Side-chain replacements in a nanobody designed against HspQ

The target was the heat shock protein HspQ from Omnitrophica bacterium: MNGKKVSNFKFEVGQIIFHKRYKYRGVIFDRDPACKADESWYQKNQTQPDRKQPWYHVLVHDAAHTTYVAESNLEPDDTGEPVRHPILPRIFKSFVNNRYYHQSMN

The starting nanobody, numbered sequentially along its chain, was: EVQLVESGGGLVQAGESLRLSCAASGSIIGPSDVGWYRQPPGKQREGVAAIYYRDITYYAESVKGRFAISKANAKNTVYLQMNSLRPEDTAVYYCKVQINPPPYWGQGTQVTVSS

Predicted starting complex, target first:
């Protein structure tokens, strides 16, 4: 790895997290150093968290949808339980020590 | 407020094809999870197909190989190509778009497949 990171991520891809406001669990499947959603999408976000922090794509536990959420809205999951989502098996191959792993993209 | 309008439903014979369209009133199809659900007569609404972030697709087992979901971001439209239709595909079909809670739903379009 070289110095290509421009921000520190609190959470990793494959990590299970808890959304503090909407009270749901999920697993991170992608992340951005800053919010990449356009302004029209952001203006509809009820919490309107700072765009200049990390934002995460989350597979929502026991749901059919995903979310795009700011780091400040998240904390680590403390249940140790797996996540269920329709596309989770297409992204992650294994679950070890409370973390999901996928085959690396080539 | 986002509005979704489905079209393309109708009455067809078994084995025929239909293409459903769902037009959105804003530029939301690209960043959203988008999908099609259906409610057969007397049954609960069930998921049919979806496109997620990075174009990961999902299909219900009953429609795999027959239905194809797609989207055209420039047109703010989601499509469902339904081939080899069967009488059990008879249902009201709903478009769903989800950026955040709550999801947005269309009003539905009827598809009737006669034997």
């Amino acid at each position: 790895m070289n110095g290509k990171k421009v921000s520190n991520f609190k959470f990793e891809v494959g990590q299970i997290i808890f959304h503090k406001r909407y009270k749901y669990r999920g697993v991170i499947f992608d992340r951005d150093p800053a919010c990449k959603a356009d302004e029209s999408w952001y203006q509809k976000n009820q919490t309107q968290p700072d765009r200049k922090q990390p934002w995460y794509h989350v597979l929502v536990h026991d749901a059919a949808h995903t979310t795009y959420v700011a780091e400040s809205n998240l904390e680590p999951d403390d249940t140790g339980e797996p996540v269920r989502h329709p596309i989770l098996p297409r992204i992650f191959k294994s679950f070890v020590n409370n973390r999901y792993y996928h085959q690396s993209m080539n | 407020e986002v509005q979704l309008v489905e079209s393309g439903g109708g009455l067809v014979q078994a084995g025929e094809s239909l293409r459903l369209s769902c037009a959105a009133s804003g530029s939301i199809i690209g960043p959203s999870d988008v999908g099609w659900y259906r409610q057969p007569p007397g049954k609960q609404r069930e998921g049919v197909a979806a496109i997620y972030y990075r174009d990961i697709t999902y299909y219900a087992e009953s429609v795999k190989g027959r239905f194809a979901i797609s989207k055209a971001n420039a047109k703010n439209t989601v499509y469902l190509q339904m081939n080899s239709l069967r009488p059990e595909d008879t249902a009201v079909y709903y478009c769903k778009v989800q950026i955040n809670p709550p999801p947005y739903w269309g009003q539905g379009t009827q598809v009737t497949v006669s034997s």

All structures and binding outcomes described here were computed predictions, and none was measured.

The first variant, S27Y+I99T, was predicted to be a neutral change from the starting design. In the binder's CDR1, Ser27 had made no steady target contact, whereas Tyr27 lay against the target's Trp41 and Lys44 and hydrogen-bonded to the tryptophan. In CDR3, Thr99 rested on Trp41 as Ile99 had. The new contacts may have been worth little, or the smaller, more polar threonine may have offset them. The starting design remained the best design so far.

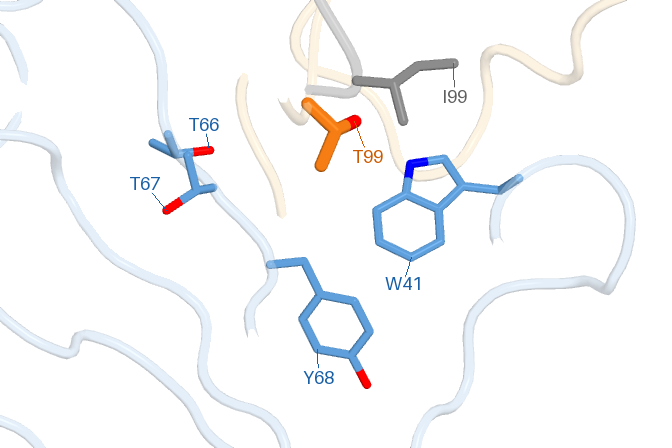
The I99T replacement beside the target's Trp41, Thr66, Thr67 and Tyr68, with the old side chain in gray, the new one in orange and target residues in blue. Only one of the repeated predictions is pictured each time, with dashes for its possible hydrogen bonds; the description keeps to bonds found in a majority of the models.

The Y59K variant had a lower predicted affinity than the best design so far. Neither tyrosine nor lysine at this CDR2 position touched the target steadily, so the contacts did not explain the loss. An aromatic ring can support a loop from within the binder, which was one possible reason. Tyr59 was retained.

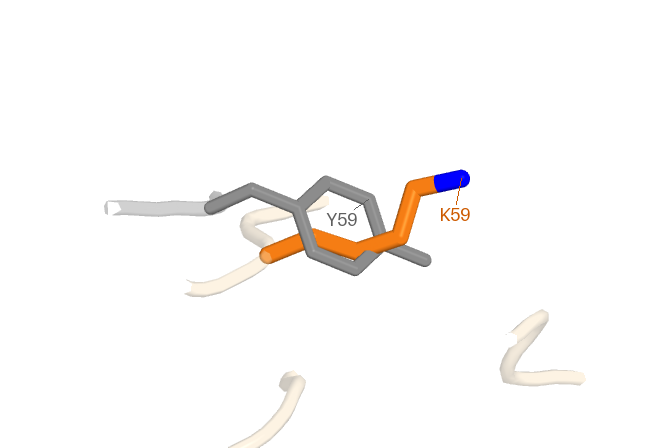
The binder's Y59K replacement, with no target residue near enough to be drawn.

The Y58I variant was predicted to bind about as well as the best design so far. The binder's Tyr58, in CDR2, had rested against the target's Pro86, and isoleucine did the same. A proline ring offers a small nonpolar surface, which an aliphatic side chain could apparently cover as adequately as an aromatic one. With nothing gained, tyrosine stayed.

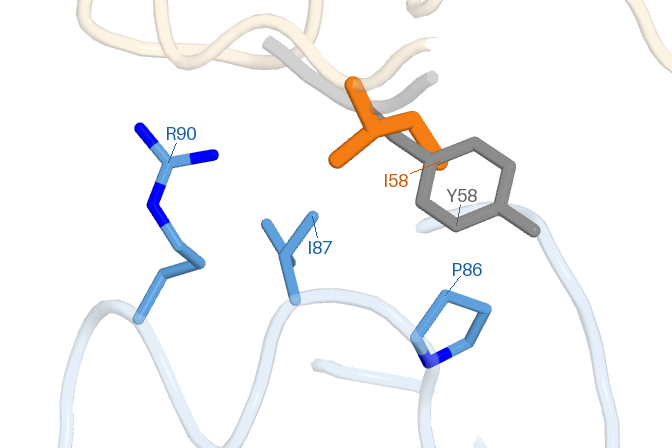
The Y58I replacement near the target's Pro86, Ile87 and Arg90.

The Y53H variant was scored as beneficial for predicted binding. In CDR2, the binder's Tyr53 had nestled against the target's Phe29, Asp30 and His57, with a hydrogen bond to Asp30, and histidine preserved all of this. Since the partners were unchanged, any explanation was tentative, but the smaller ring may have fitted this partly aromatic, partly acidic patch more comfortably. This variant became the best design so far.

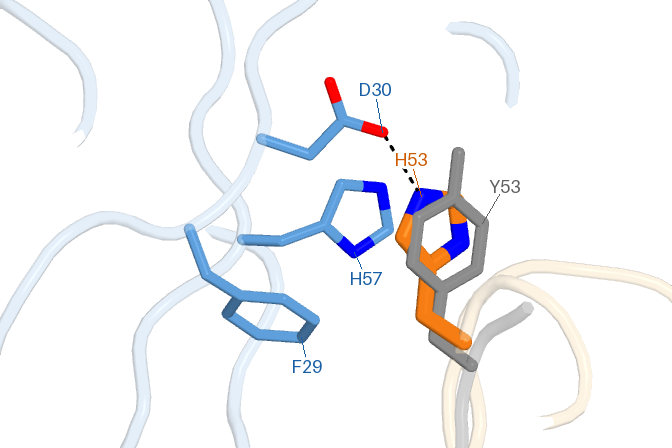
The Y53H replacement among the target's Phe29, Asp30 and His57.

Scoring H53T+Y104E suggested much poorer binding. The binder's Thr53 still met the target's Phe29 and His57 but lost all contact with Asp30, including the hydrogen bond. CDR3 position 104 had no steady target contact before or after. Elsewhere, the binder's Asn100 left the target's Thr67 and the backbone of Tyr68 and bonded to the backbone of Lys44, while the binder's Asp33 and Tyr52 gained packing on the target's His65 and Ala64, respectively.

Threonine was plausibly too short to reach Asp30, although the new glutamate could also have disturbed CDR3. Neither replacement was kept.

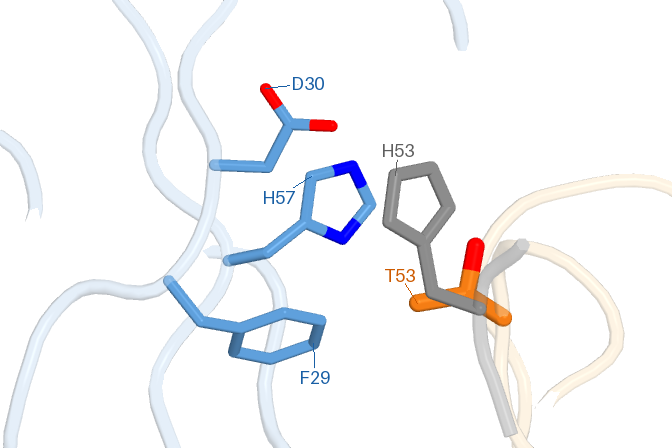
The H53T replacement beside the target's Phe29, Asp30 and His57.

With Y52F+P101F applied, predicted binding was maintained. The binder's Tyr52, in CDR2, had hydrogen-bonded to the backbone of the target's Ala64 and leaned on Thr66, His85 and Ile87. Phenylalanine, which lacks the hydroxyl, kept only the contacts with Thr66 and Ile87. In CDR3, Pro101 had grazed the target's Tyr22, and Phe101 instead brushed Tyr24 and His65. Both replacements could have been harmless, or a loss at one site could have cancelled a gain at the other. The Y53H design remained the best so far.

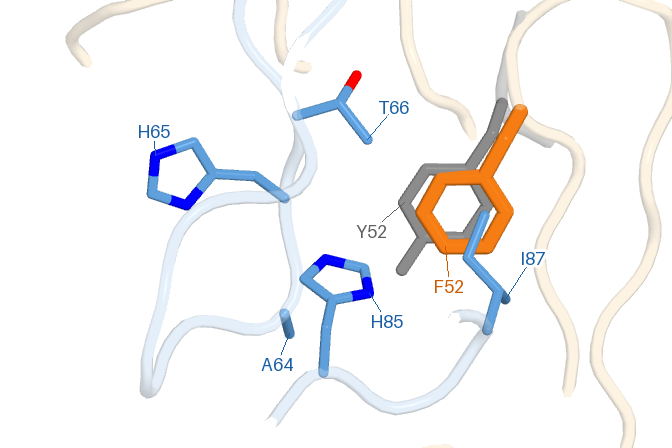
The Y52F replacement near the target's Ala64, His65, Thr66, His85 and Ile87.

The Y52L+I99V variant was predicted to be a large setback. The binder's Leu52 touched the target's Thr66 and Ile87 but gave up His85 and the bond to Ala64. Val99 stayed on the target's Trp41 and added Lys44, which the binder's Val2 also reached, while the binder's Asn100 came away from the target's Thr67.

Leucine had the same partners as phenylalanine before it, so the missing hydrogen bond seemed an incomplete explanation. Losing the flat aromatic ring may have mattered, but its effect could not be separated from that of shortening residue 99. Both replacements were discarded.

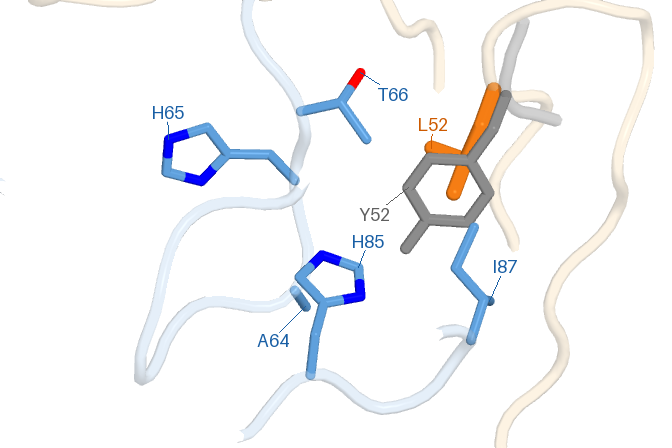
The Y52L replacement with the target's Ala64, His65, Thr66, His85 and Ile87.

The predicted affinity of the P31R variant seemed about the same as that of the best design so far. The binder's Pro31, in CDR1, had sat against the target's Ala37 and Tyr68. Arginine exchanged that packing for a salt bridge to the target's Asp38. Charged groups must shed some water to pair, so the bridge may only have repaid the lost nonpolar contact. Arginine was not adopted.

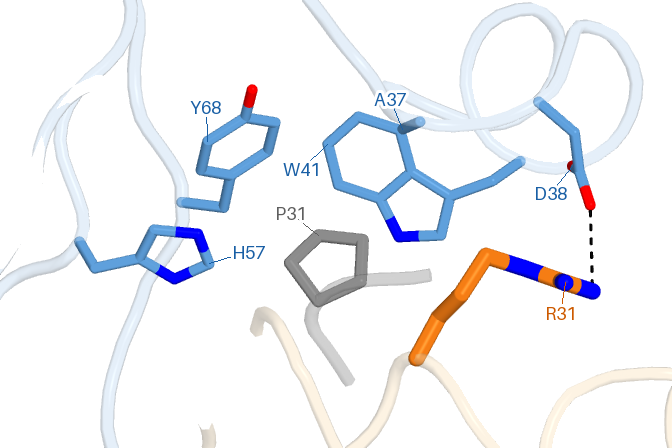
The P31R replacement near the target's Ala37, Asp38, Trp41, His57 and Tyr68.

The T57Y variant was predicted to bind the target less well. The binder's Thr57, in CDR2, had used its backbone to hydrogen-bond to the target's Arg90, and Tyr57 kept that bond without adding a contact. The loss therefore had no visible cause at the interface, although the compact, branched threonine may have supported the local backbone shape better. Thr57 stayed.

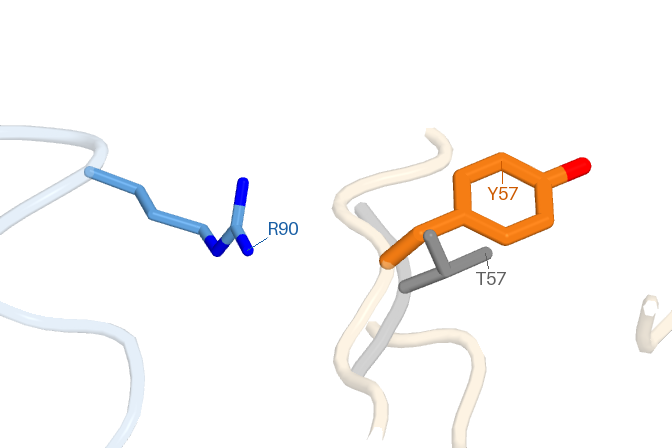
The T57Y replacement beside the target's Arg90.

Scoring found P31M inconsequential for predicted binding. Methionine kept the proline's contacts with the target's Ala37 and Tyr68 and extended to Trp41, and the binder's Val2 gained a contact with the target's Lys44. A flexible, nonpolar side chain suited these surroundings chemically, yet touching more residues brought no clear benefit. The replacement was not carried forward.

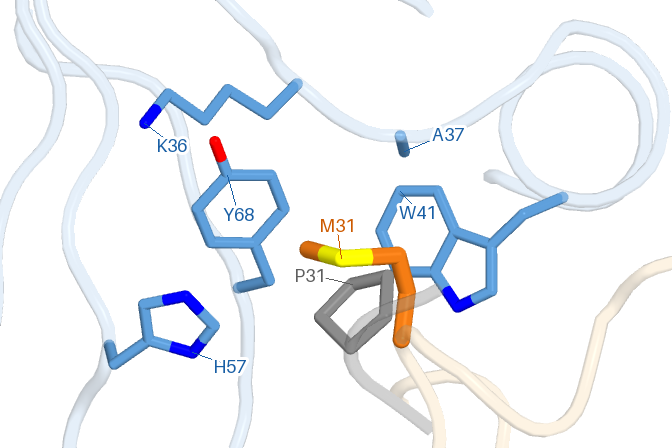
The P31M replacement among the target's Lys36, Ala37, Trp41, His57 and Tyr68.

Scoring P101F on its own suggested better binding. The binder's Pro101 had only grazed the target's Tyr22, and Phe101 made a similarly faint contact with Gln46, so direct contacts did not account for the gain. Removing proline's backbone constraint may have let CDR3 settle differently. The result also suggested that Y52F had carried a cost when the two replacements were combined. The best design so far now held Y53H+P101F.

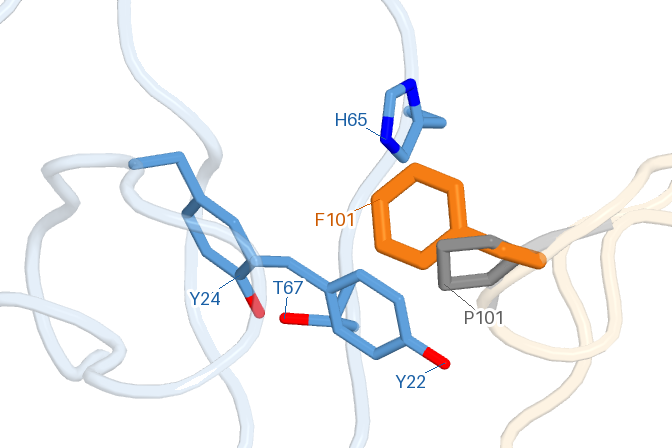
The P101F replacement near the target's Tyr22, Tyr24, His65 and Thr67.

With P31V+Y58D applied, binding was predicted to be reduced. The binder's Pro31 had rested on the target's Trp41 in the current model, whereas valine met Lys36, Ala37, His57 and Tyr68. Asp58 lost the tyrosine's contact with the target's Pro86, and the whole binder shifted. Its Tyr52 left the target's His85, its Gln98 left His65, and its His53 lost a hydrogen bond to His57 that was present in the best design so far. Its Ile56 and Ile99 picked up the target's Arg90 and Tyr68, respectively.

Isoleucine had been tolerated at position 58, so a short, charged side chain facing nonpolar Pro86 was a reasonable suspect, though it was never tried alone. The pair was dropped.

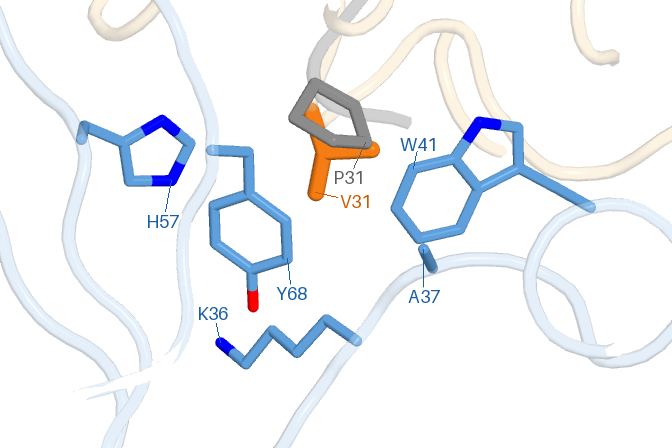
The P31V replacement among the target's Lys36, Ala37, Trp41, His57 and Tyr68.

The R54T+T57D variant amounted to a large predicted setback. In CDR2, the binder's Arg54 had lightly touched the target's Phe29 and Asp30, and Thr54 settled against Phe29. Asp57 kept the backbone bond to the target's Arg90 and added a salt bridge to it. Meanwhile the binder's His53, itself unchanged, lost both its packing and its hydrogen bond with the target's Asp30. The new charge pair apparently could not make up for that disturbance, and it was unclear which replacement caused it. Neither was retained.

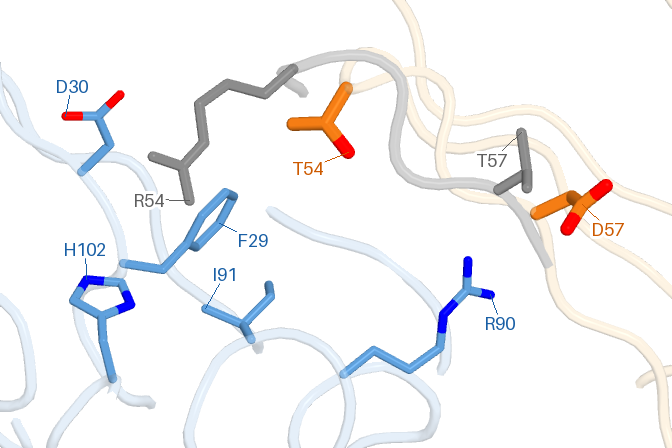
The R54T+T57D replacements with the target's Phe29, Asp30, Arg90, Ile91 and His102.

The I56Q variant seemingly had a lower predicted affinity than the best design so far. The binder's Ile56, in CDR2, had lain against the target's Ile87 and Ile91, while glutamine touched only Ile91. These hydrocarbon side chains offer an amide no hydrogen-bonding partner, so the patch probably preferred the branched, hydrophobic residue. Ile56 was kept.

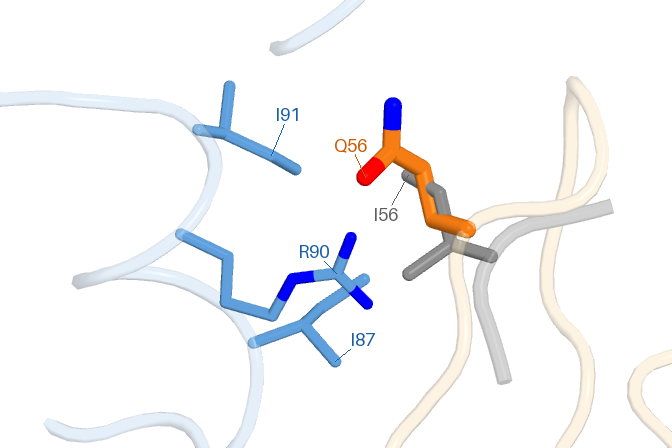
The I56Q replacement near the target's Ile87, Arg90 and Ile91.

The H53N variant was predicted to bind far worse. The binder's His53 had packed against the target's Phe29, Asp30 and His57 and hydrogen-bonded to both Asp30 and His57. Asparagine kept Phe29 and His57, including the bond to the latter, but lost Asp30 entirely.

This replacement isolated position 53. Tyrosine and histidine had both reached Asp30, while threonine and asparagine had not, which suggested that the site needed a polar ring long enough to span the patch. His53 stayed.

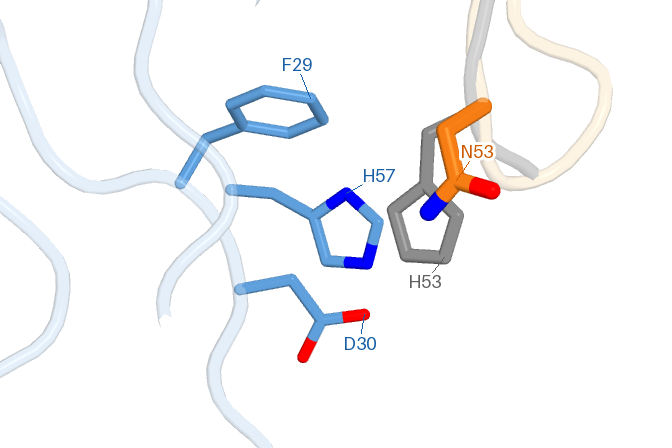
The H53N replacement beside the target's Phe29, Asp30 and His57.

The P31F+P102V variant was scored as beneficial for predicted binding. Where the binder's Pro31 had touched only the target's Trp41, Phe31 spread across Lys36, Ala37, Trp41, His57 and Tyr68, and its backbone hydrogen-bonded to Trp41. The binder's Ser27, Ile28 and Asp33 also gained contacts with the target's Asp38, Ser40 and His65, respectively. In CDR3, Pro102 had skimmed the target's Gln46, and Val102 had no steady contact.

Broader CDR1 packing offered one explanation, and removal of another proline from CDR3 offered a second. Both replacements were carried forward in the new best design so far.

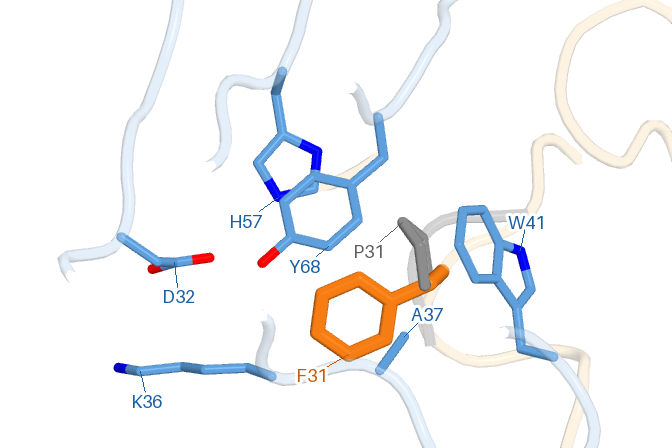
The P31F replacement among the target's Asp32, Lys36, Ala37, Trp41, His57 and Tyr68.

Scoring F31V suggested essentially unchanged binding. The binder's Val31 retained the target's Ala37, Trp41, His57 and Tyr68 but lost Lys36 and the backbone bond to Trp41, while the binder's Ser32 formed its own hydrogen bond to that tryptophan. An aromatic ring at position 31 thus appeared dispensable. The tolerance of valine also pointed further toward Y58D as the cause of the earlier P31V+Y58D loss, although the background had since changed. Phe31 remained in place.

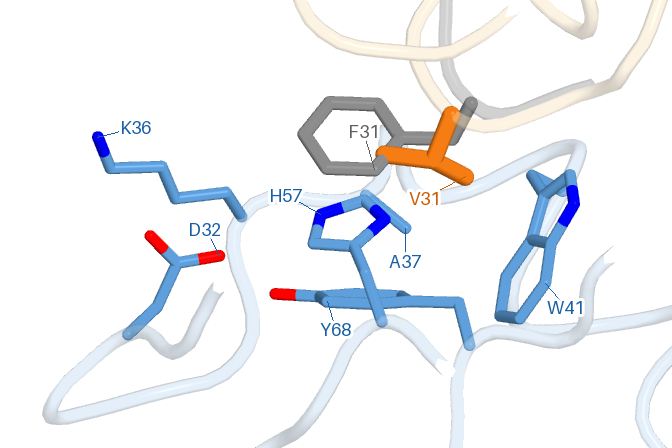
The F31V replacement with the target's Asp32, Lys36, Ala37, Trp41, His57 and Tyr68.

With R54P applied, binding was expected to be maintained. The binder's Arg54 had by now formed a salt bridge with the target's Asp30, and proline made no steady contact. The binder's Tyr58 also left the target's Pro86, while its Ser32 gained a hydrogen bond to Trp41. The salt bridge seemed to contribute little, perhaps because His53 already engaged Asp30. Proline was not adopted.

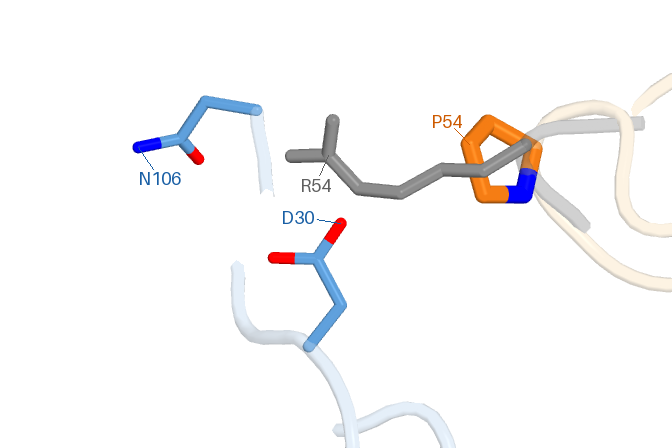
The R54P replacement near the target's Asp30 and Asn106.

The best design overall carried P31F+Y53H+P101F+P102V. It was predicted to bind far better than the starting nanobody, and its interface was modelled with confidence.

Its sequence was: EVQLVESGGGLVQAGESLRLSCAASGSIIGFSDVGWYRQPPGKQREGVAAIYHRDITYYAESVKGRFAISKANAKNTVYLQMNSLRPEDTAVYYCKVQINFVPYWGQGTQVTVSS

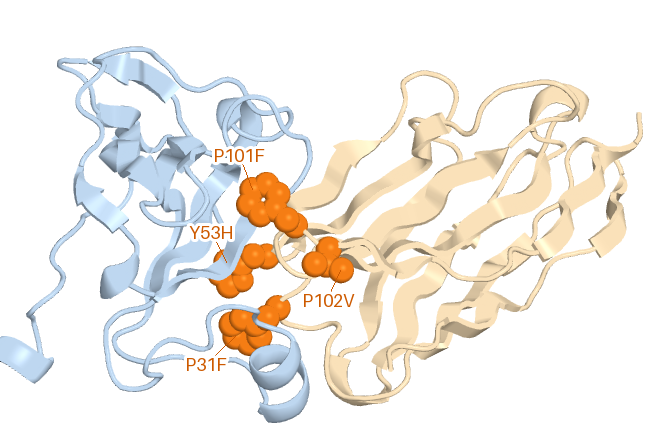
The whole final complex, with the target in pale blue, the binder in pale orange and the side chains that differ from the start as orange spheres.

Taken together, the predictions favored a binder anchored through CDR2. Position 53 did best with histidine, lying against the target's Phe29 and His57 and hydrogen-bonding to Asp30. Position 56 favored a hydrophobic side chain on the target's Ile87 and Ile91, and position 58 accepted tyrosine or isoleucine beside Pro86. Tyrosine was the safest choice at 52, where it bonded to the backbone of the target's Ala64, and Thr57 and Tyr59 were best left alone.

In CDR1, position 31 was permissive, and in the final background phenylalanine and valine served about equally around the target's Trp41 and Tyr68. The binder's Asp33, bonded to the target's Thr66, and Asn100, bonded to the backbone of Tyr68, were part of the final interface but were never replaced. In CDR3, the predictions favored phenylalanine over proline at 101, where it finally lay against the target's Tyr24, His65 and Thr67. Val102 was supported only together with Phe31.

The predictions argued against short side chains at 53, a polar one at 56 and, less certainly, aspartate at 57 or 58 and loss of the ring at 52. Added salt bridges brought no evident predicted gain, and preserving the contact between the binder's His53 and the target's Asp30 appeared to matter much more.